Researcher: The target is the molybdopterin synthase sulfur carrier subunit from Agaricomycetes: MSNFKPSITVLYFAAASTTVGLTSEVVTIPQSGLPLASLGDLLISLHPNTQLKKVLECSQWSVDAEMVDDPEKLVLRGDEEVAVICPVSGG

The starting design is a 73-residue minibinder: MSKPKSKPSESEEEKIEALKEQILYLMKELEELKEKDEDDEERAEKYERIKEQAKRIERIYEKFMERRQREQD

Structure prediction before any mutation:
């Protein structure tokens, strides 16, 4: 019937929020899923000309309010809430 | 200055500190945005956004501490 495209909600804090200009964003992901480790590159491509790449390199992630230790082992399927938790010092 | 080492206790302490710093930062911003005497729509909207951020990061912190405590007990 319809073409369903899964999406997630990304929450930006501190320097991530400052460089992107958003506190939250709904991001479409592939129907096959998106590894959390790949989400950073996707967000950087959505926000070119920002310091987001540098911020993400220093950041930790949470998914559905659970801190993630190894982003390479987690695959986003849709409807997750992903938080970028970066150092408070802005850059 | 980044610490790519994956030591269990240091990694958990770094997460705890990051969450606590975010909570303290957001609480300070809320205190400064307390504007019972202000009629500024922009300030009120910012207050609500920071309040939402604080609620979400606080939930992350609580959930992390509950899980960590269960695993250590």
């Amino acid at each position: 019937m319809s073409n369903f495209k899964p999406s997630i909600t990304v929450l930006y804090f501190a320097a991530a929020s400052t460089t992107v200009g958003l506190t939250s964003e709904v991001v479409t992901i592939p129907q096959s899923g998106l590894p959390l480790a790949s989400l950073g590159d996707l967000l950087i491509s959505l926000h070119p000309n920002t310091q987001l790449k540098k911020v993400l390199e220093c950041s930790q992630w949470s998914v559905d309010a659970e801190m993630v230790d190894d982003p390479e082992k987690l695959v986003l399927r849709g409807d997750e809430e992903v938080a970028v938790i970066c150092p408070v010092s802005g850059g | 200055m980044s610490k790519p080492k994956s030591k269990p206790s240091e990694s958990e302490e770094e997460k705890i500190e990051a969450l606590k710093e975010q909570i303290l930062y957001l609480m300070k911003e809320l205190e400064e945005l307390k504007e019972k005497d202000e009629d500024d729509e922009e300030r009120a909207e910012k207050y609500e956004r920071i309040k939402e951020q604080a609620k979400r990061i606080e939930r992350i912190y609580e959930k992390f501490m509950e899980r960590r405590q269960r695993e250590q007990d």

Where do they meet?

Modeller: Binder helix 1 lies against target Q60, M67, D69 and the stretch from I85 to V88. Helix 2 covers target L11 to F13, the loop from D64 to M67, and E81. All structures and outcomes here are computed, not measured.

Researcher: If R56M/I57N were the only difference from the start, would predicted binding stay the same?

Modeller: No, it would fall sharply, with no reliable pose. Binder R56 rests on target L11 and forms a salt bridge with E81, while binder I57 lies against target F13. Removing the charge or putting a polar amide beside that ring could each be costly.

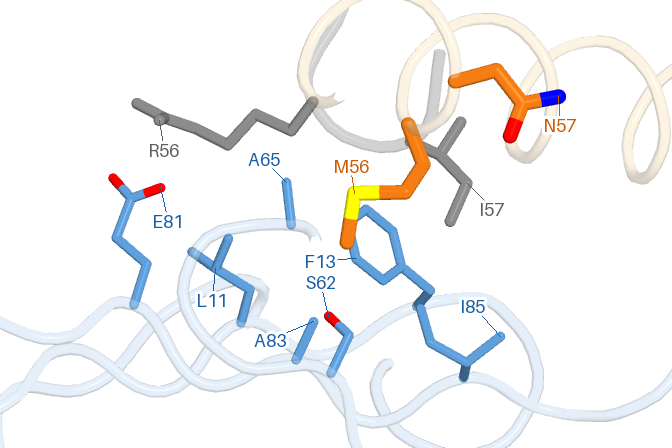
R56M/I57N near target L11, F13 and E81, with old side chains gray, new ones orange and target residues blue. Dashes in these pictures mark polar contacts in a single prediction; some don't hold up in repeat predictions, and the text doesn't count them.

Researcher: Characterise the effect of R59L/I60L/F64H.

Modeller: Unfavourable: predicted binding suffers, and the placement becomes uncertain. The original residues together cover target S62, A65, M67 and I85. Altered branching at binder 60 or a more polar ring at 64 may spoil that fit, but no change is isolated.

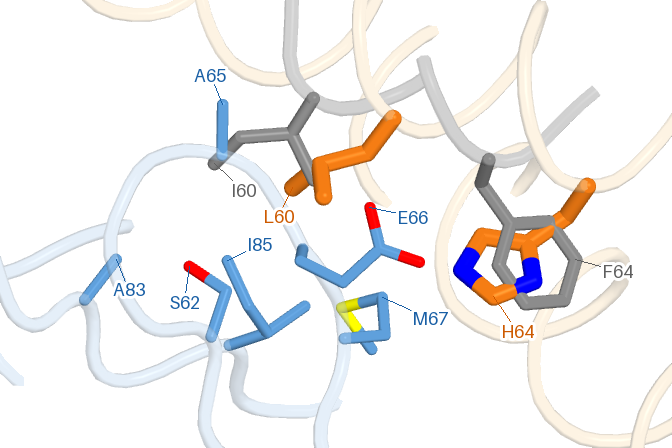
I60L and F64H beside target S62, A65, M67 and I85.

Researcher: Is K15N predicted to improve on the running best?

Modeller: No, it is a step backward, without a dependable pose. Binder K15 lies along target Q60 and M67 and pairs with D69. Asparagine is probably too short to cover that surface, and it has no charge.

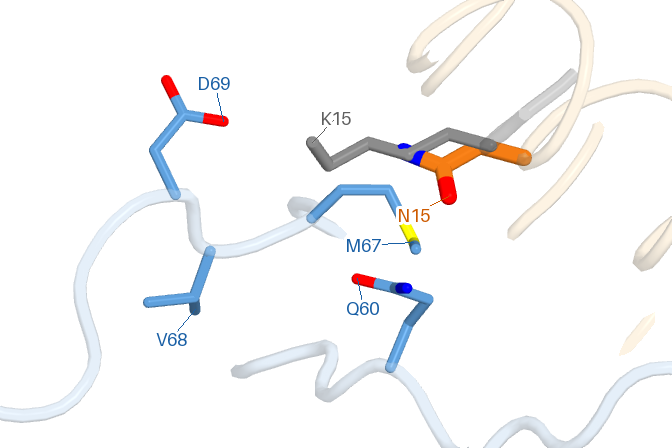
K15N near target Q60, M67 and D69.

Researcher: Would Q22F/F64D bind better or worse?

Modeller: Much worse, by prediction, and it finds no convincing pose. Phenylalanine cannot make binder Q22's hydrogen bond to the target C86 backbone, and aspartate puts a charge where binder F64 meets target M67. Either might be responsible.

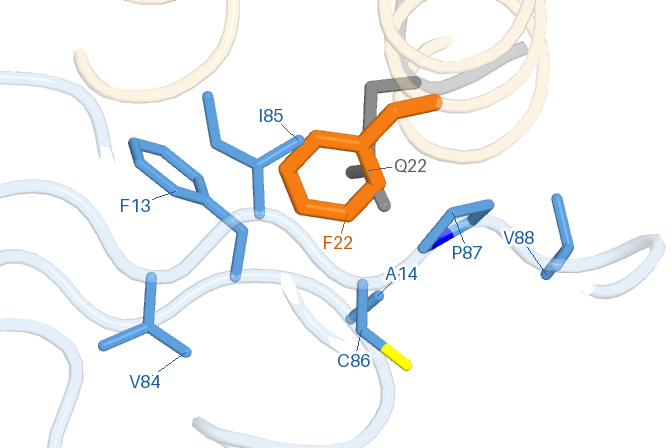
Q22F near target I85, C86 and P87.

Researcher: What's the verdict on Q22N?

Modeller: Favourable: stronger predicted binding, making this the running best. Binder N22 keeps the hydrogen bond to the target C86 backbone. The shorter amide may make it with less flexibility to give up, though the contacts alone don't explain the gain.

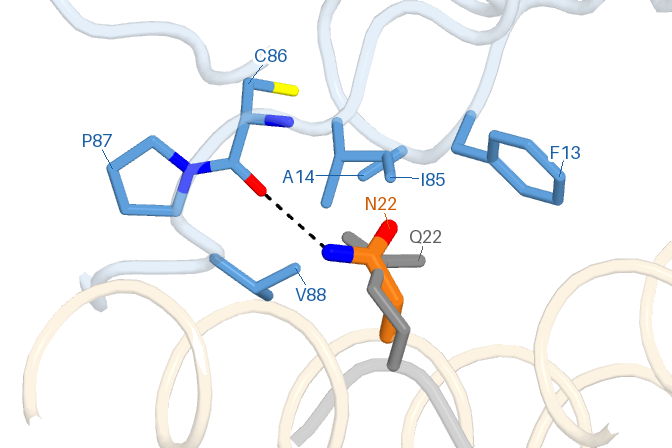
Q22N beside target C86 and P87.

Researcher: With L19W/Q53L/K63V, would predicted binding stay the same?

Modeller: No, it would drop steeply, leaving no trustworthy pose. Tryptophan may crowd binder L19's place against target M67 and I85. Leucine cannot make binder Q53's hydrogen bonds to the target Y12 and T23 backbones, and valine cannot replace binder K63's salt bridge to target E66.

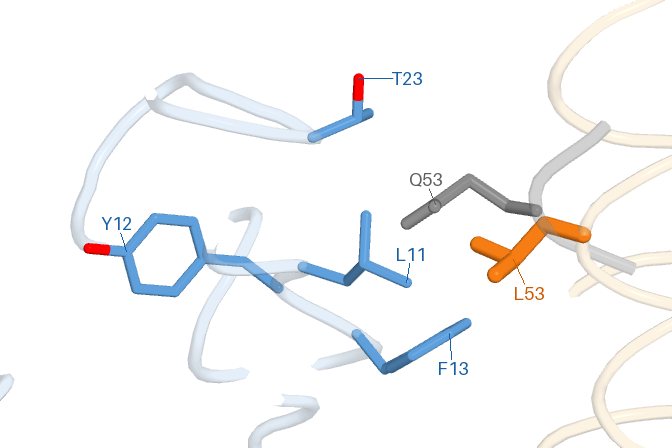
Q53L, laid onto the earlier design's pose, near target Y12, F13 and T23.

Researcher: Characterise the effect of I57M.

Modeller: Neutral: predicted binding is essentially unaltered, so I57 stays. Methionine keeps the contact with target F13 but loses I85, while binder N22 picks up target V88. Another hydrophobic side chain seems adequate here.

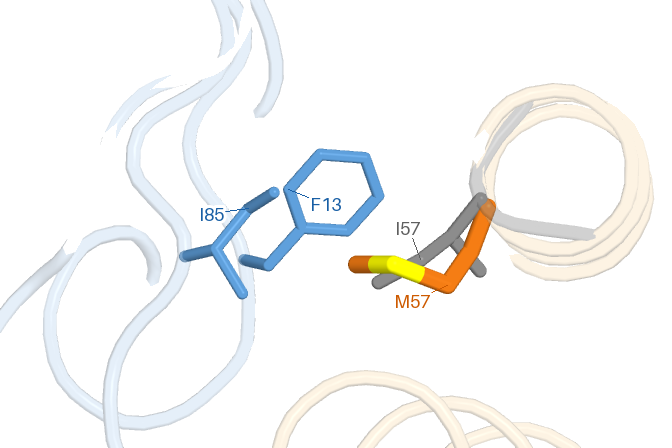
I57M beside target F13 and I85.

Researcher: Is K15F/L26Y predicted to be an improvement?

Modeller: Yes, and both changes carry forward. Binder F15 gives up the salt bridge to target D69 but spreads over Q60, S62, M67 and I85, and its backbone hydrogen-bonds to Q60. Binder Y26 keeps leucine's contact with target F13 and adds a hydrogen bond to the A14 backbone.

The pose shifts, bringing binder S11 to target Q60 and binder E12 to target M67. Binder R56 trades its salt bridge with target E81 for contact with F13. Both new rings plausibly help, but their shares are unknown.

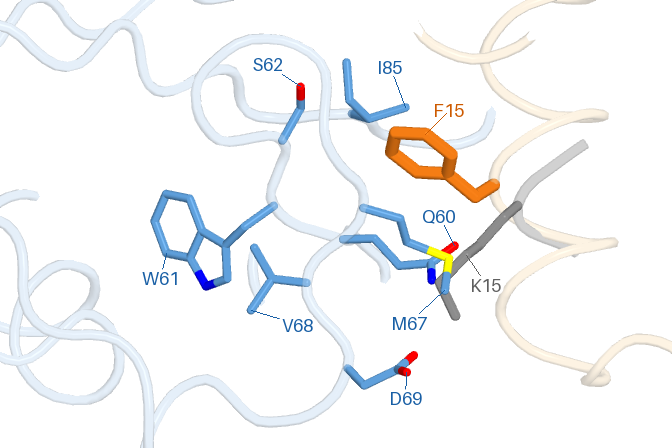
K15F among target Q60, S62, M67 and I85.

Researcher: Would I60M bind better or worse?

Modeller: Far worse, in the prediction. Binder I60 sits on target F13 and A65, and methionine also reaches A83 and I85. However, binder F15 loses its backbone hydrogen bond to target Q60. The longer chain may disturb the seating of the helices, so more contact need not mean a better fit.

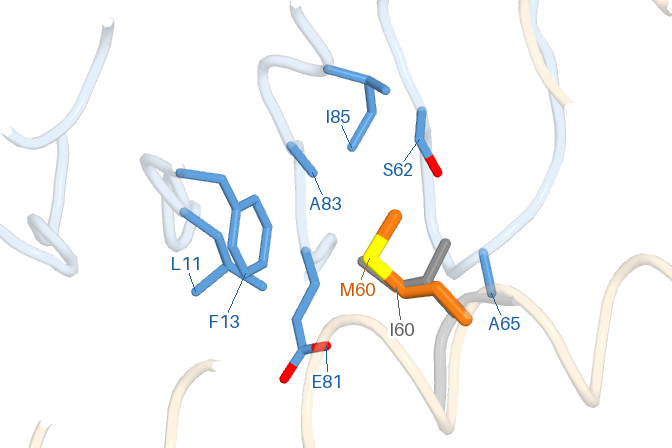
I60M among target F13, A65, A83 and I85.

Researcher: What's the verdict on S11Q/E14R/M27Q?

Modeller: Favourable: predicted binding strengthens, and this becomes the running best. Binder Q11 keeps serine's backbone hydrogen bond to target Q60, and reaches on to lie against M67 and D69 and bond to the D69 backbone. Binder 14 only grazes target Q60 before and after, and binder 27 makes no lasting contact. Q11 is the likeliest contributor, though it is not tested alone.

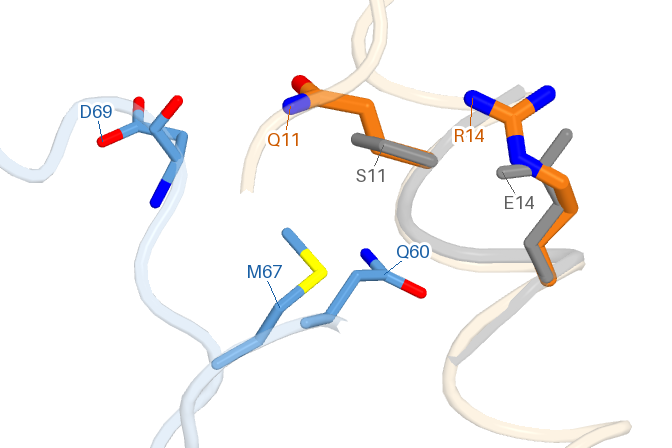
S11Q and E14R near target Q60, M67 and D69.

Researcher: If R56L were the only difference, would predicted binding stay the same?

Modeller: No, it would decrease. Both side chains touch target L11 and F13, so the contacts don't explain it. Arginine's length, or its charge near acidic target E81, may matter.

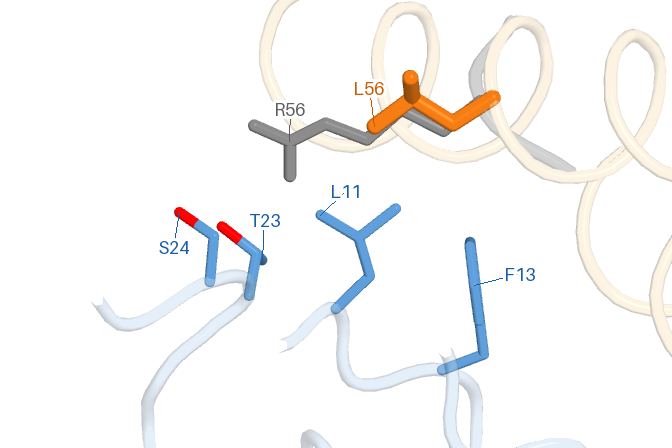
R56L beside target L11 and F13.

Researcher: Characterise the effect of L19A/E21T/K63R.

Modeller: Strongly unfavourable: predicted binding suffers badly. Alanine at binder 19 hardly reaches target I85, which leucine covers. Binder T21 retains the packing and backbone bond to target V88, and binder R63 adds a bond to the target D64 backbone. Elsewhere, the F15 bond to target Q60 and binder R59's salt bridge with target E81 disappear. A gap left by leucine is a plausible but unproven cause.

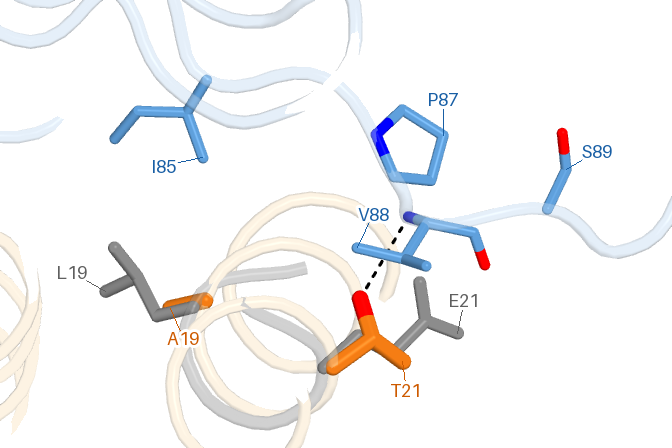
L19A and E21T near target I85, P87 and V88.

Researcher: Is K63E predicted to be an improvement?

Modeller: No, it is roughly equal, and K63 stays. Either side chain rests on target A65. Tolerating a charge reversal suggests that this contact mainly uses the side chain's carbon stem.

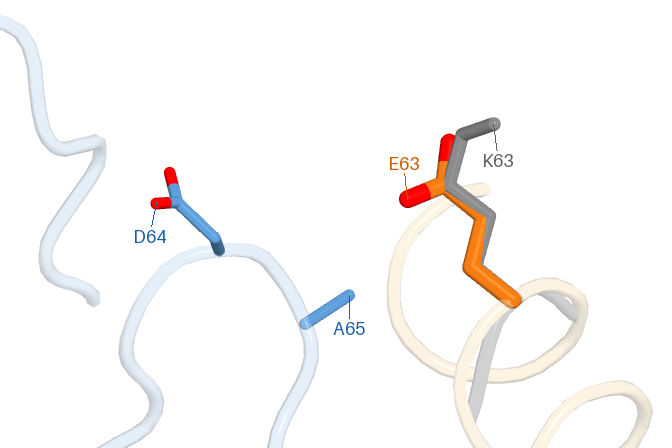
K63E beside target D64 and A65.

Researcher: Would E35A/R56L/K63R bind better or worse?

Modeller: Worse, as modelled. Binder 35 has no stable target contact either way, binder 56 still touches target L11 and F13, and binder 63 still touches target A65. R56L is unfavourable alone, so it could account for this.

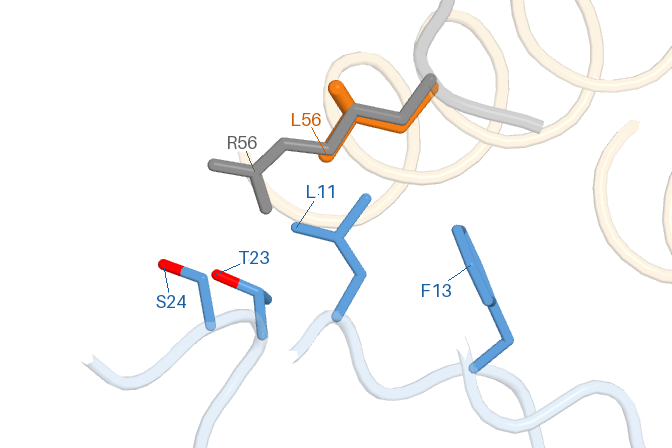
R56L near target L11, F13 and T23.

Researcher: What's the verdict on Q53E/R59K?

Modeller: Unfavourable: weaker predicted binding. Binder E53 stays against target F13 and T23 but swaps the Y12 backbone bond for one to S17. Unlike glutamine, a carboxylate cannot donate a hydrogen bond. Binder K59 loses arginine's salt bridge with target E81, and binder Q11 and F15 both lose their backbone bonds to target Q60. Either change could be the cause.

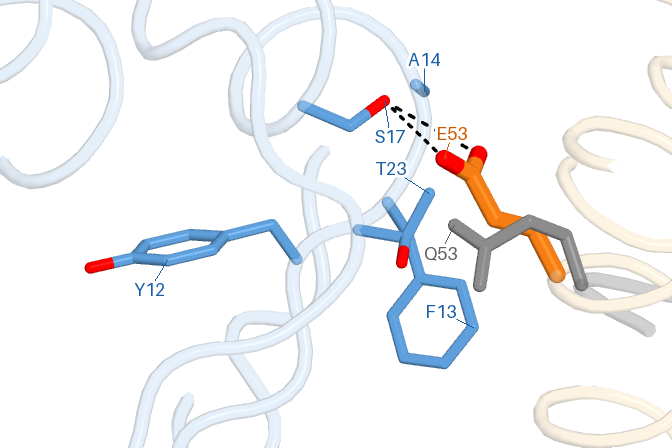
Q53E near target Y12, F13, S17 and T23.

Researcher: With Q11M/R56F/I60M, would predicted binding stay the same?

Modeller: No, it would fall a long way. Binder M11 loses target M67 and the D69 backbone bond. Binder F56 keeps target L11 and F13, while binder M60 leaves F13 for S62 and I85. Binder R59's salt bridge also goes. I60M is very damaging alone, so the other changes are hard to judge.

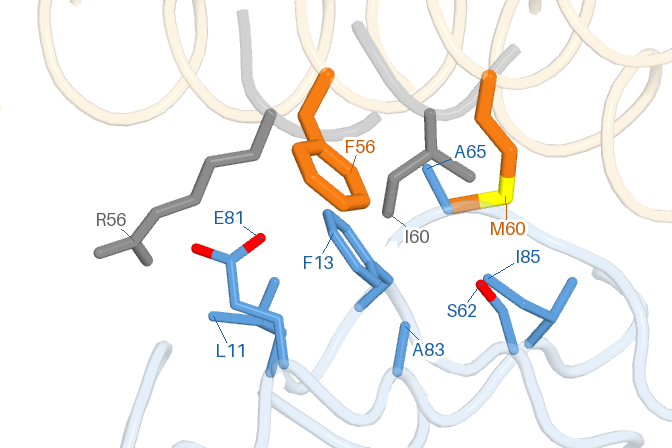
R56F and I60M near target L11, F13, S62 and I85.

Researcher: Characterise the effect of R14N/F15G/Y26A.

Modeller: Very unfavourable: predicted binding drops heavily, and the pose moves. Binder 14 remains marginal, but G15 only brushes target Q60 and M67, and binder A26 loses target F13 and A14. Removing both rings probably strips away important packing, and glycine may also loosen the helix.

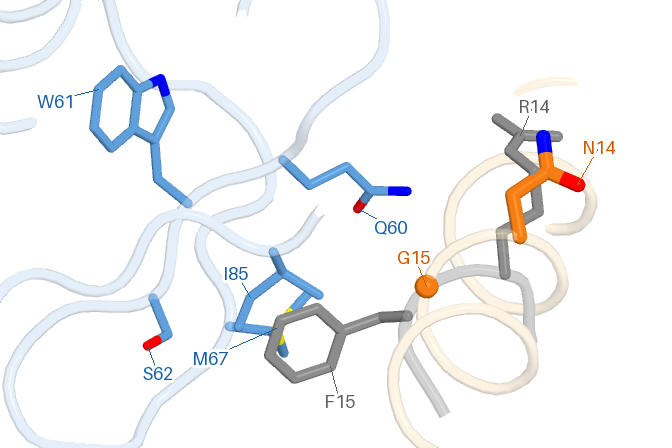
R14N and F15G near target Q60, S62, M67 and I85.

Researcher: Is F15N predicted to be an improvement?

Modeller: No, it is a large step backward. Of phenylalanine's target partners, binder N15 keeps only M67. Binder Q11 now bonds to target Q60 through its side chain, but loses its backbone bond there, its M67 contact and its D69 bond. This single change suggests that the ring also helps hold its neighbours in place.

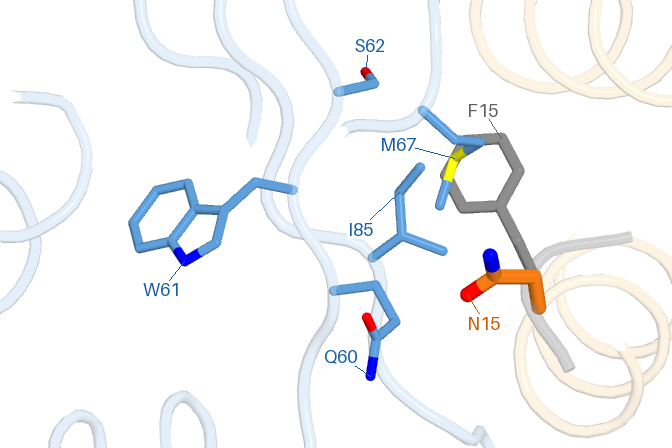
F15N among target Q60, S62, M67 and I85.

Researcher: Which candidate is best overall?

Modeller: The one carrying S11Q/E14R/K15F/Q22N/L26Y/M27Q, with a confidently modelled interface and far better predicted binding than the start: MSKPKSKPSEQEERFIEALKENILYYQKELEELKEKDEDDEERAEKYERIKEQAKRIERIYEKFMERRQREQD

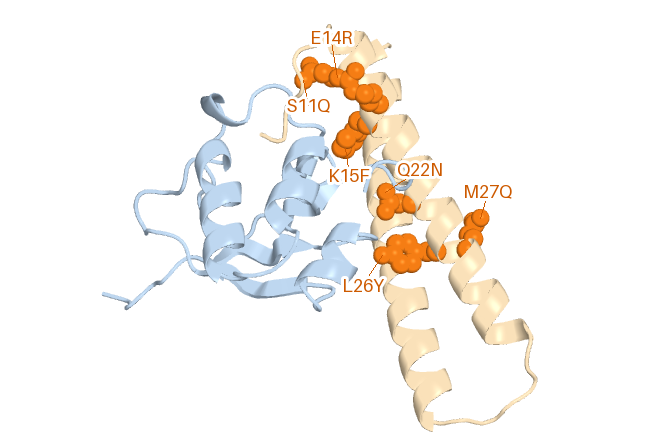
The final complex, with the target pale blue, the binder pale orange and side chains that differ from the start as orange spheres.

Researcher: What does this target want from a binder?

Modeller: On helix 1, the predictions favour an aromatic ring at binder 15, covering target Q60, S62, M67 and I85, with L19 alongside on I85. They also favour polar groups that reach the target's backbone: binder N22 to C86 and, on evidence from combined changes, Q11 to D69 and Y26 to A14.

On helix 2, they favour surrounding target F13 with binder Q53, R56, I60 and a hydrophobic residue at 57, and keeping R59 paired with target E81. Binder F64 rests on target M67, while binder 63 tolerates either charge.

The clearest changes to avoid are asparagine at binder 15, methionine at 60 and leucine at 56. Shrinking 19 or 26, or replacing the amide at 53, also looks risky, though those changes appear only in combinations.